The target was a bacterial DUF503 family protein: MVFSLGRIALYLREKPPSLKEKRRVVKSLKDRIRARFNVSISEVDNQDLRHRATLGIALVCSDRKQAQTISDRIVEFIREAKKVEIIEHDFIIENY

The starting binder was a nanobody, numbered here sequentially along its chain: QVQLVESGGGVVQPGRSLRLSCAASGSISNITDMGWYRQAPGKQRELVASIFSRSGFINYADSVKGRFTISRDNSKNTMYLQMNSLKPEDTAVYYCYAYKAPSGGGRSGRSTGYWGQGTQVTVSS

Modelled complex:
């Protein structure tokens, strides 16, 4: 069994006027990712910042190439989103 | 610690081709993904093409699919964007980007993004 654990740090390109509006943007992004990919996803850091969000992502696969491909496709999906910019991304792919 | 320099932009007529280059220097090991954005006047920056080193995944924006080709020459540490059948709506400043992970043991770092200065592409008759 192979797993991928990812951390993706984001800027929100247009600073939301409130934390409520920021959370709406982040929730929309998480929902779109979950609709396309079979992953667990949560905001794991920067919850109190209007212009930052850090997403934690986890998935399991049967092989390392598939895990790497899905992780790369998630990064690209987020990069296509207009309201956010990726600051950093870090994925660990290991056998279990 | 990574420097990216774009070149190859210019003024061309519709239907012609250009080839953009993005030369990478500095600490260029462990690049995870590279690609191109563009920004036209008065518009938001948009992703054009990307290439992922580990998976080999390549993606193109729908507006350029079939006309543009991204490639990489590892011996020259250079990424290319071949732009064929250029249209006026392709007019923009084109930026290359790269993300790299630090080398080393454990979880000592995150992939960080690096950006070039941009090169102007103008398509007009």
């Amino acid at each position: 069994m192979v797993f991928s654990l990812g951390r993706i740090a984001l800027y929100l390109r247009e600073k939301p006027p409130s934390l409520k509006e920021k959370r709406r943007v982040v929730k929309s992004l998480k929902d779109r990712i979950r609709a396309r990919f079979n992953v667990s996803i949560s905001e794991v850091d920067n919850q109190d910042l209007r212009h930052r969000a850090t997403l934690g992502i986890a998935l399991v696969c049967s092989d390392r190439k598939q895990a790497q491909t899905i992780s790369d496709r998630i990064v690209e999906f987020i990069r296509e989103a207009k309201k956010v910019e990726i600051i950093e991304h870090d994925f660990i792919i290991e056998n279990y | 610690q990574v420097q990216l320099v774009e070149s190859g932009g210019g003024v061309v007529q519709p239907g012609r081709s250009l080839r953009l280059s993005c030369a990478a220097s500095g600490s260029i090991s462990n690049i995870t993904d590279m690609g191109w954005y563009r920004q036209a006047p008065g518009k938001q920056r948009e992703l054009v093409a990307s290439i992922f080193s580990r998976s080999g995944f390549i993606n193109y924006a729908d507006s350029v699919k079939g006309r543009f080709t991204i490639s990489r020459d590892n011996s020259k540490n250079t990424m290319y964007l071949q732009m064929n059948s250029l249209k006026p709506e392709d007019t923009a400043v084109y930026y290359c980007y790269a993300y790299k992970a630090p080398s080393g043991g454990g979880r000592s770092g995150r992939s960080t993004g690096y950006w070039g200065q941009g090169t102007q592409v103008t398509v007009s008759s």

All structures and outcomes were computed, and none was confirmed by experiment.

The first mutant, with glutamine in place of the binder's Gly109, was predicted to be unfavorable for binding. This CDR3 glycine had only grazed the target's Asp90. The mutant could not be placed reliably on the target, so its contacts offered no explanation.

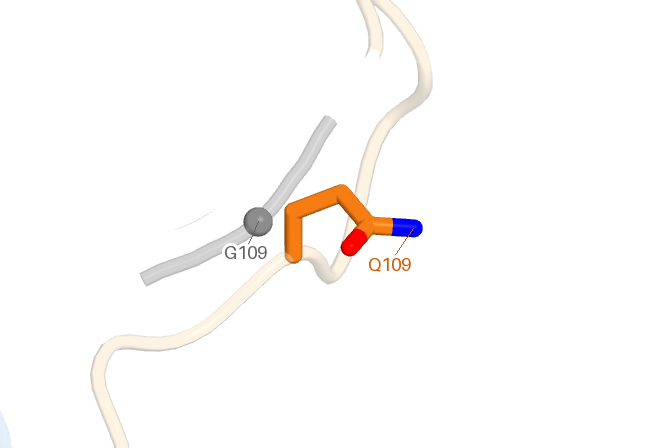
Glutamine in place of Gly109 is overlaid on the earlier pose, with old residues gray, new ones orange and target residues blue, though none is near enough to appear here. Dashes in these pictures mark polar contacts in a single prediction; a bond that most other predictions lack is treated as absent in the text.

With phenylalanine in place of Asp33 and methionine in place of Ser111, the modelled binder appeared to underperform the running best. In CDR1, Asp33 had formed a salt bridge with the target's Arg79, and both it and Ser111 in CDR3 had hydrogen-bonded to the target's His89. Phenylalanine cannot pair charges with arginine, a plausible cost, but no dependable pose emerged.

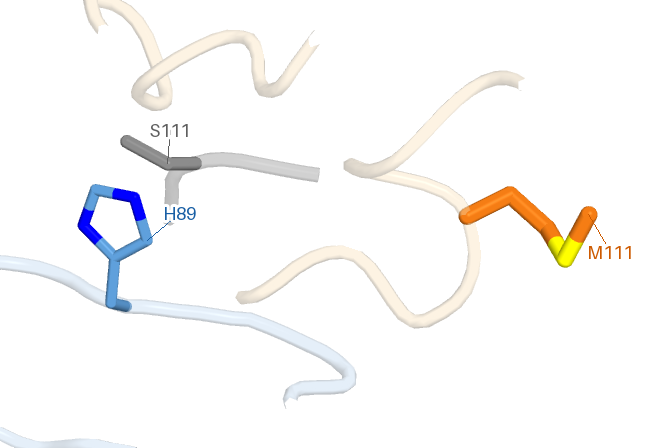
Methionine in place of Ser111 is overlaid on the earlier pose beside the target's His89.

With leucine in place of Tyr99 and glutamate in place of Arg110, both in CDR3, the binder was expected to bind less tightly. Tyr99 had rested against the target's Arg79, Ile86 and His89, while Arg110 had made a salt bridge to its Glu88. The new pose was uncertain, but losing the ring or reversing the charge could have hurt.

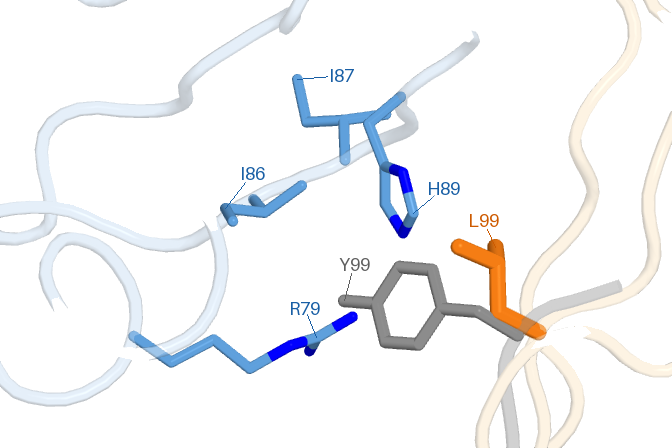
Leucine in place of Tyr99 is shown with the target's Arg79, Ile86, Ile87 and His89.

Asparagine in place of Phe52 made the binder inferior to the running best in predicted binding. This CDR2 ring had lain along Asp72, Val75 and Glu76 of the target's helix. A small amide may have covered that surface less well in this setting, though its placement was unresolved.

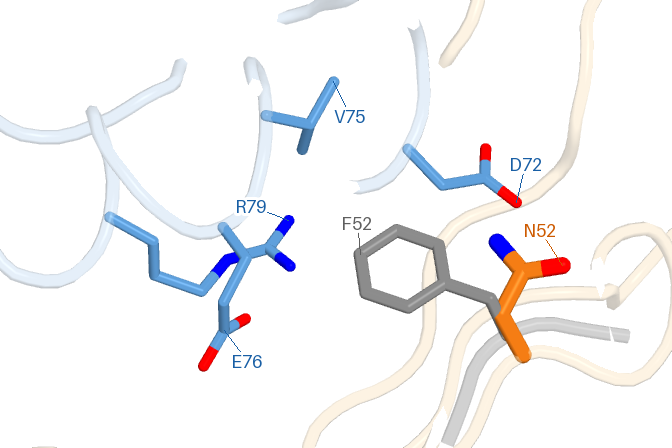
Asparagine in place of Phe52 is overlaid on the earlier pose near the target's Asp72, Val75, Glu76 and Arg79.

The mutant with histidine in place of Thr32 and tryptophan in place of Tyr99 was compared with the running best, and its predicted binding was judged about equivalent. Thr32, in CDR1, had only brushed the target's His89, and tryptophan kept position 99 aromatic, which may have made the pair tolerable. No reliable pose supported that reading, and the starting design stayed the running best.

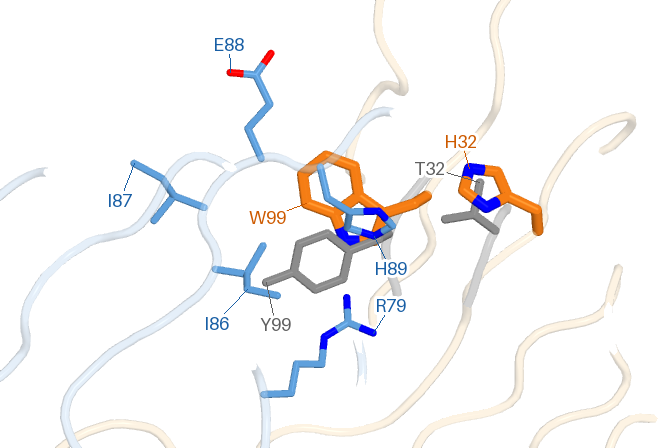
Tryptophan in place of Tyr99 and histidine in place of Thr32 appear with the target's Arg79 and Ile86 through His89.

Phenylalanine in place of Tyr99 was predicted to be favorable for binding. The ring still lay against the target's Arg79, Ile86 and His89, but the hydrogen bond to the Ile86 backbone disappeared, as did one from the binder's Ser111 to the His89 backbone. This spot between helix and strand apparently valued the ring more than the hydroxyl, which can be costly to bury. The mutant became the running best.

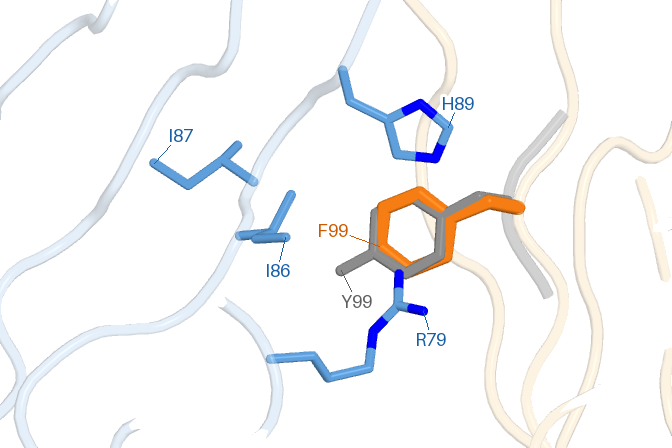
Phenylalanine in place of Tyr99 is shown among the target's Arg79, Ile86, Ile87 and His89.

With proline in place of Tyr97 and aspartate in place of Arg110, the modelled binder appeared to fall far short of the running best. Tyr97, in CDR3, had leaned on the target's Arg79 and hydrogen-bonded to it. Proline could have removed that support and strained the backbone, while aspartate could have repelled the target's Glu88. There was no trustworthy pose to check either idea.

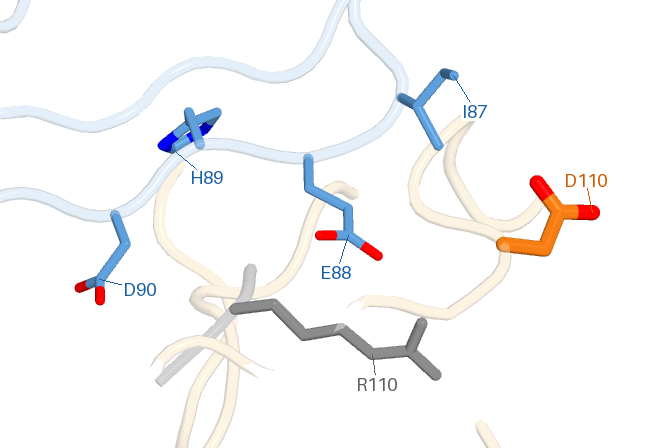
Aspartate in place of Arg110 is overlaid on the earlier pose beside the target's Ile87 through Asp90.

With lysine in place of Ser50 and phenylalanine in place of Ser108, the binder was expected to bind much less tightly. Ser50 in CDR2 had hydrogen-bonded to the target's Glu76, and Ser108 in CDR3 to its Asp90. The new contacts were unclear, but either bulky replacement may have fitted poorly where a small hydroxyl had met an acid.

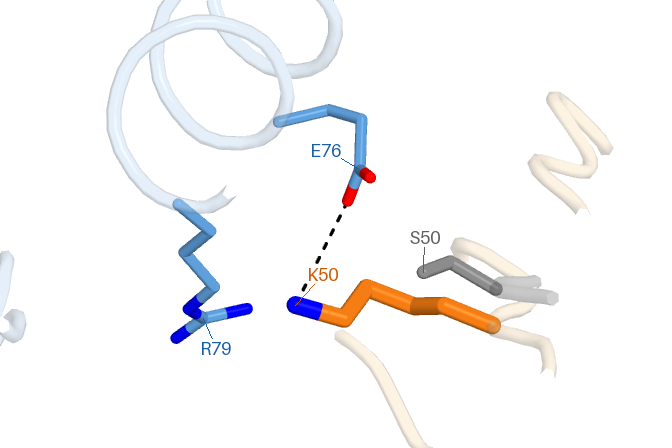
Lysine in place of Ser50 is shown with the target's Glu76 and Arg79.

Aspartates in place of Ser55 and Asn59, with lysine in place of Gly109, made the binder far inferior to the running best in predicted binding. In CDR2, Ser55 had hydrogen-bonded to the target's Asp72, and Asn59 to its Glu76 and Glu80. The Gly109 backbone had bonded to the target's Asp90. No firm pose was found, but the acidic helix may well have repelled the added acids.

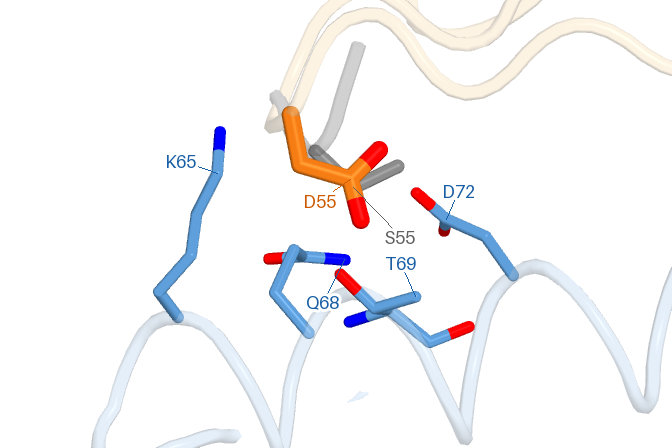
Aspartate in place of Ser55 is overlaid on the earlier pose near the target's Lys65, Gln68, Thr69 and Asp72.

The mutant with threonine in place of Ser55, tyrosine in place of Gly109 and isoleucine in place of Arg110 was weighed against the running best, and its predicted binding was judged far worse. Isoleucine could not keep the salt bridge to the target's Glu88, and the other swaps added bulk where small residues had met its Asp72 and Asp90. The pose was uncertain, and any of the three could have been responsible.

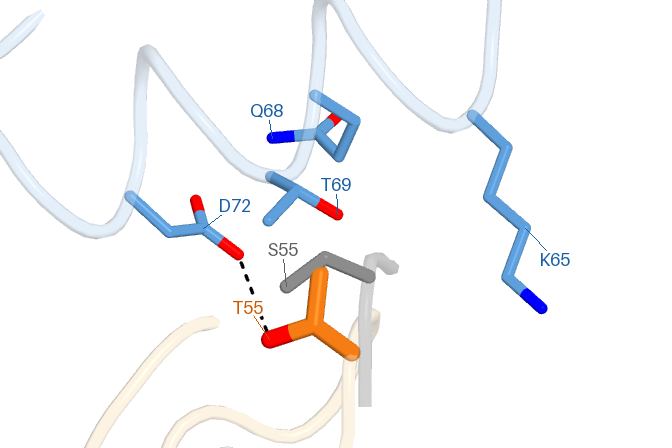
Threonine in place of Ser55 appears with the target's Lys65, Gln68, Thr69 and Asp72.

Asparagine in place of Ser50, tryptophan in place of Phe57 and isoleucine in place of Thr112 were together predicted to be highly unfavorable for binding. In CDR2, Ser50 had bonded to the target's Glu76, and Phe57 had covered its Asp72, Arg73 and Glu76. Thr112, in CDR3, had touched the target's Glu88. All three side chains grew, so crowding was possible, though no reliable structure showed it.

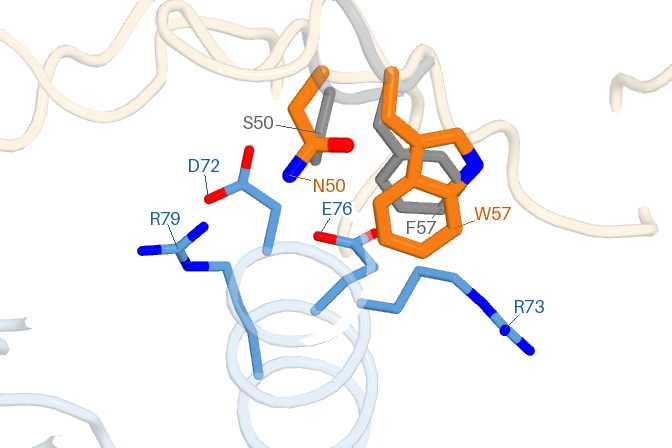
Tryptophan in place of Phe57 and asparagine in place of Ser50 are overlaid on the earlier pose by the target's Asp72, Arg73, Glu76 and Arg79.

With leucine in place of Phe57 and glutamine in place of Gly109, the modelled binder appeared to outbind the running best by a wide margin. Leucine still met the target's Asp72 and Arg73 but no longer its Glu76, and glutamine kept the backbone hydrogen bond to its Asp90. The binder's Asn59 lost its hydrogen bonds to the target's Glu76 and Glu80, so the contacts did not explain the gain. Glutamine alone had hurt earlier, which hinted at leucine, but that was in a different background. Both swaps were carried forward.

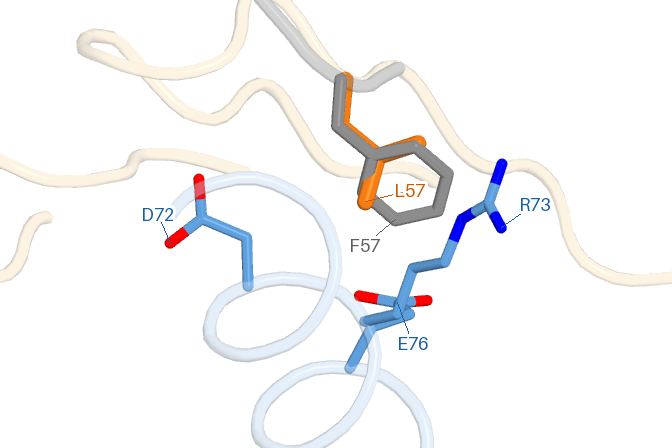
Leucine in place of Phe57 is shown with the target's Asp72, Arg73 and Glu76.

With phenylalanine in place of Leu57 and tyrosines in place of Asn59 and Phe99, the binder was expected to bind far less tightly. Phe57 regained contact with the target's Glu76, Tyr59 reached and hydrogen-bonded to its Glu80, and Tyr99 recovered the bond to its Ile86 backbone while losing touch with Ile87. Added hydrogen bonds were thus a poor guide. Two swaps undid changes from earlier gains, a likely reason, though Tyr59 may have contributed.

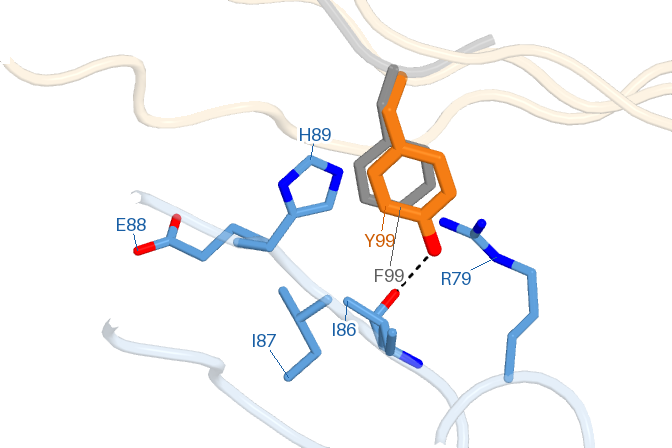
Tyrosine in place of Phe99 appears with the target's Arg79 and Ile86 through His89.

In terms of predicted binding, tyrosine in place of Gly113 made the binder greatly inferior to the running best. This CDR3 glycine had made only glancing contact with Ile87 on the target's strand. The mutant had no dependable pose, but the position may have lacked room for a ring or needed glycine's backbone freedom.

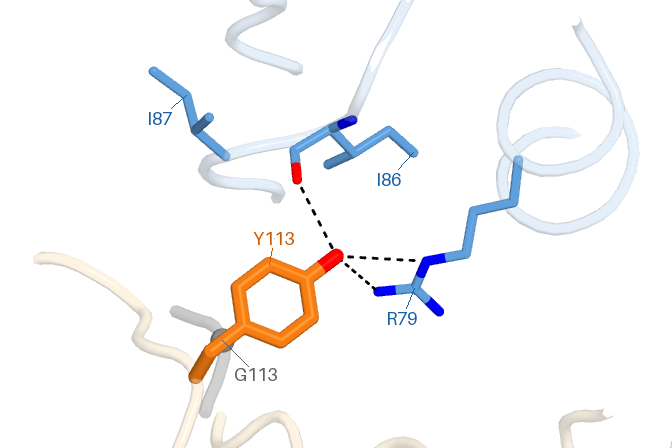
Tyrosine in place of Gly113 is shown with the target's Arg79, Ile86 and Ile87.

The mutant with asparagines in place of Phe52 and Arg54 was compared with the running best, and its predicted binding was judged much worse. Phe52 had covered the target's Asp72, Val75 and Glu76, and Arg54 had touched its Gln68, whereas neither asparagine held a lasting contact. The pose shifted, and the binder's Ser55 and Asn59 also lost packing against the helix, suggesting that CDR2 had slipped.

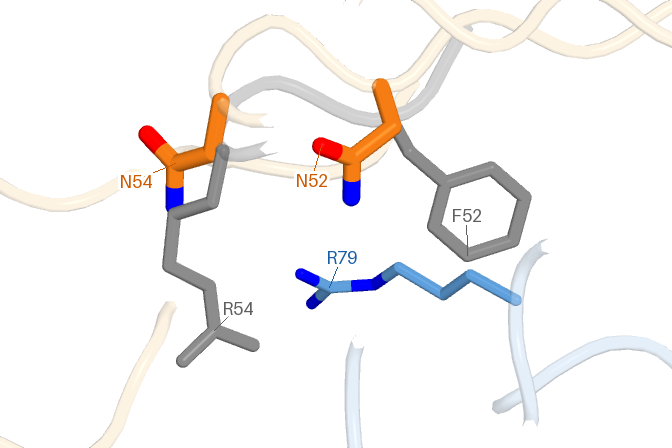
Asparagines in place of Phe52 and Arg54 appear with the target's Arg79, the old binder overlaid on the new pose.

Threonine in place of Ser50, with lysine in place of Arg54, was predicted to be unfavorable for binding. Lysine preserved the contact with the target's Gln68, but threonine lost the hydrogen bond to its Glu76 and merely skimmed Arg79. Farther away, the binder's Arg110 lost a backbone bond to the target's Asp90 and came near its like-charged Arg7. Either disturbance could have mattered.

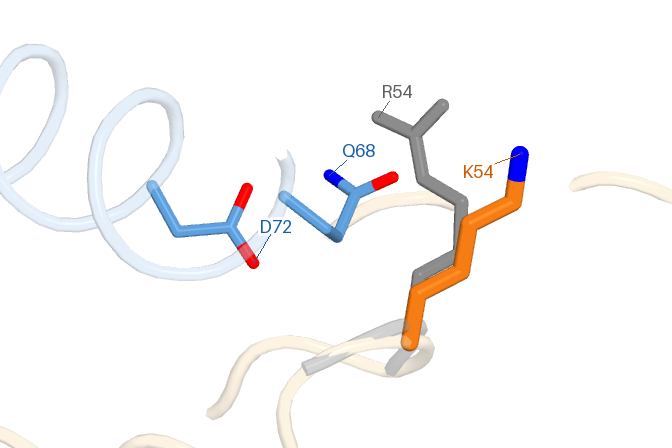
Lysine in place of Arg54 is shown with the target's Gln68 and Asp72.

With valine in place of Met34, the modelled binder appeared roughly to match the running best. Neither residue at this CDR1 position had sustained contact with the target, which probably explained the indifference. The swap was not kept.

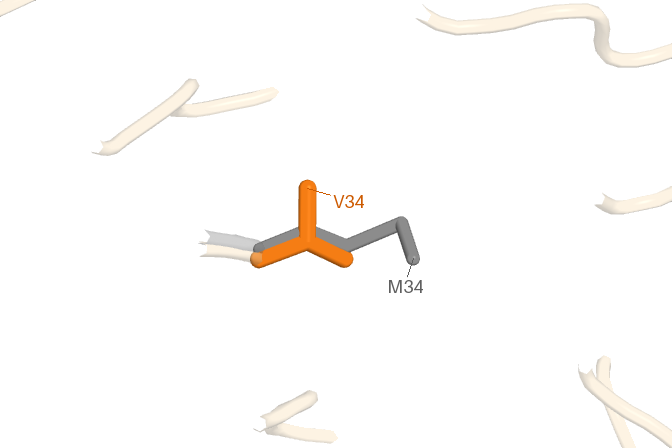
Valine in place of Met34 is shown with no target residue close enough to draw.

With asparagines in place of Phe52 and Arg54 and serine in place of Pro102, the binder was expected to bind more tightly. This time Asn52 lay against the target's Asp72 and Glu76, hydrogen-bonding to the latter, and Asn54 kept the contact with its Gln68. The binder's framework gained contacts, Tyr37 with the target's Arg79 and Gln44 with its Lys82, while CDR3 gave up some with Glu88 and Asp90 on the target's strand.

Only Ser102 separated this mutant from the earlier asparagine pair, so it made the difference in that setting, although neither proline nor serine there steadily touched the target. Removing proline may have let CDR3 relax and the binder seat differently. All three swaps were kept.

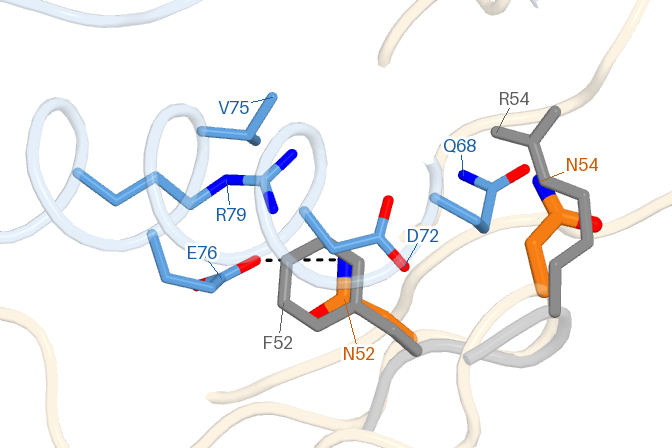
Asparagines in place of Phe52 and Arg54 appear with the target's Gln68, Asp72, Val75, Glu76 and Arg79.

That mutant was the overall best, predicted to bind far better than the start. It had acquired Asn52, Asn54, Leu57, Phe99, Ser102 and Gln109: QVQLVESGGGVVQPGRSLRLSCAASGSISNITDMGWYRQAPGKQRELVASINSNSGLINYADSVKGRFTISRDNSKNTMYLQMNSLKPEDTAVYYCYAFKASSGGGRSQRSTGYWGQGTQVTVSS

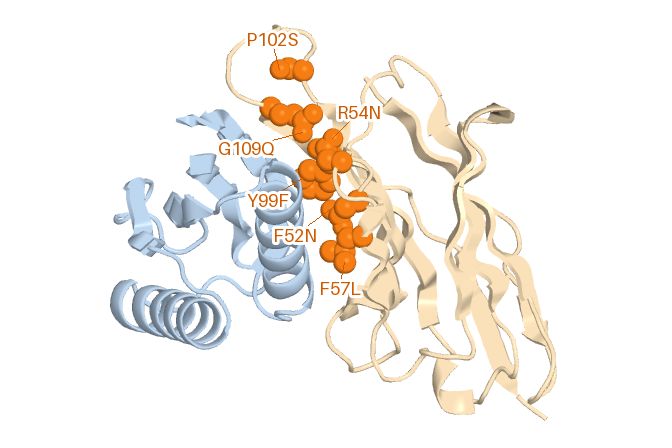
The whole final complex shows the target in pale blue and the binder in pale orange, with side chains that differ from the start as orange spheres.

Taken together, the predictions favored a binder that held both the target's helix and its neighboring strand. At the center, the target's Arg79 was met by an acid at binder position 33 and aromatic rings at 97 and 99, with phenylalanine preferred to tyrosine at 99. Along the helix, the target's Asp72, Glu76 and Glu80 were best matched by small, neutral hydrogen-bonding side chains at binder positions 50, 55 and 59. Leucine at 57 was favored in company with Gln109, and asparagines at 52 and 54 only alongside Ser102.

Along the strand, the favored design paired the backbones of its Gln109, Ser111 and Gly113 with those of the target's Phe91, His89 and Ile87, and kept its Arg110 beside the target's acidic Glu88 and Asp90. The predictions argued against a large ring at binder position 113. Less directly, because the swaps came in combinations, they also argued against adding acids opposite the helix, enlarging the binder's Ser50, or giving up its Asp33, Arg110 or central aromatic rings.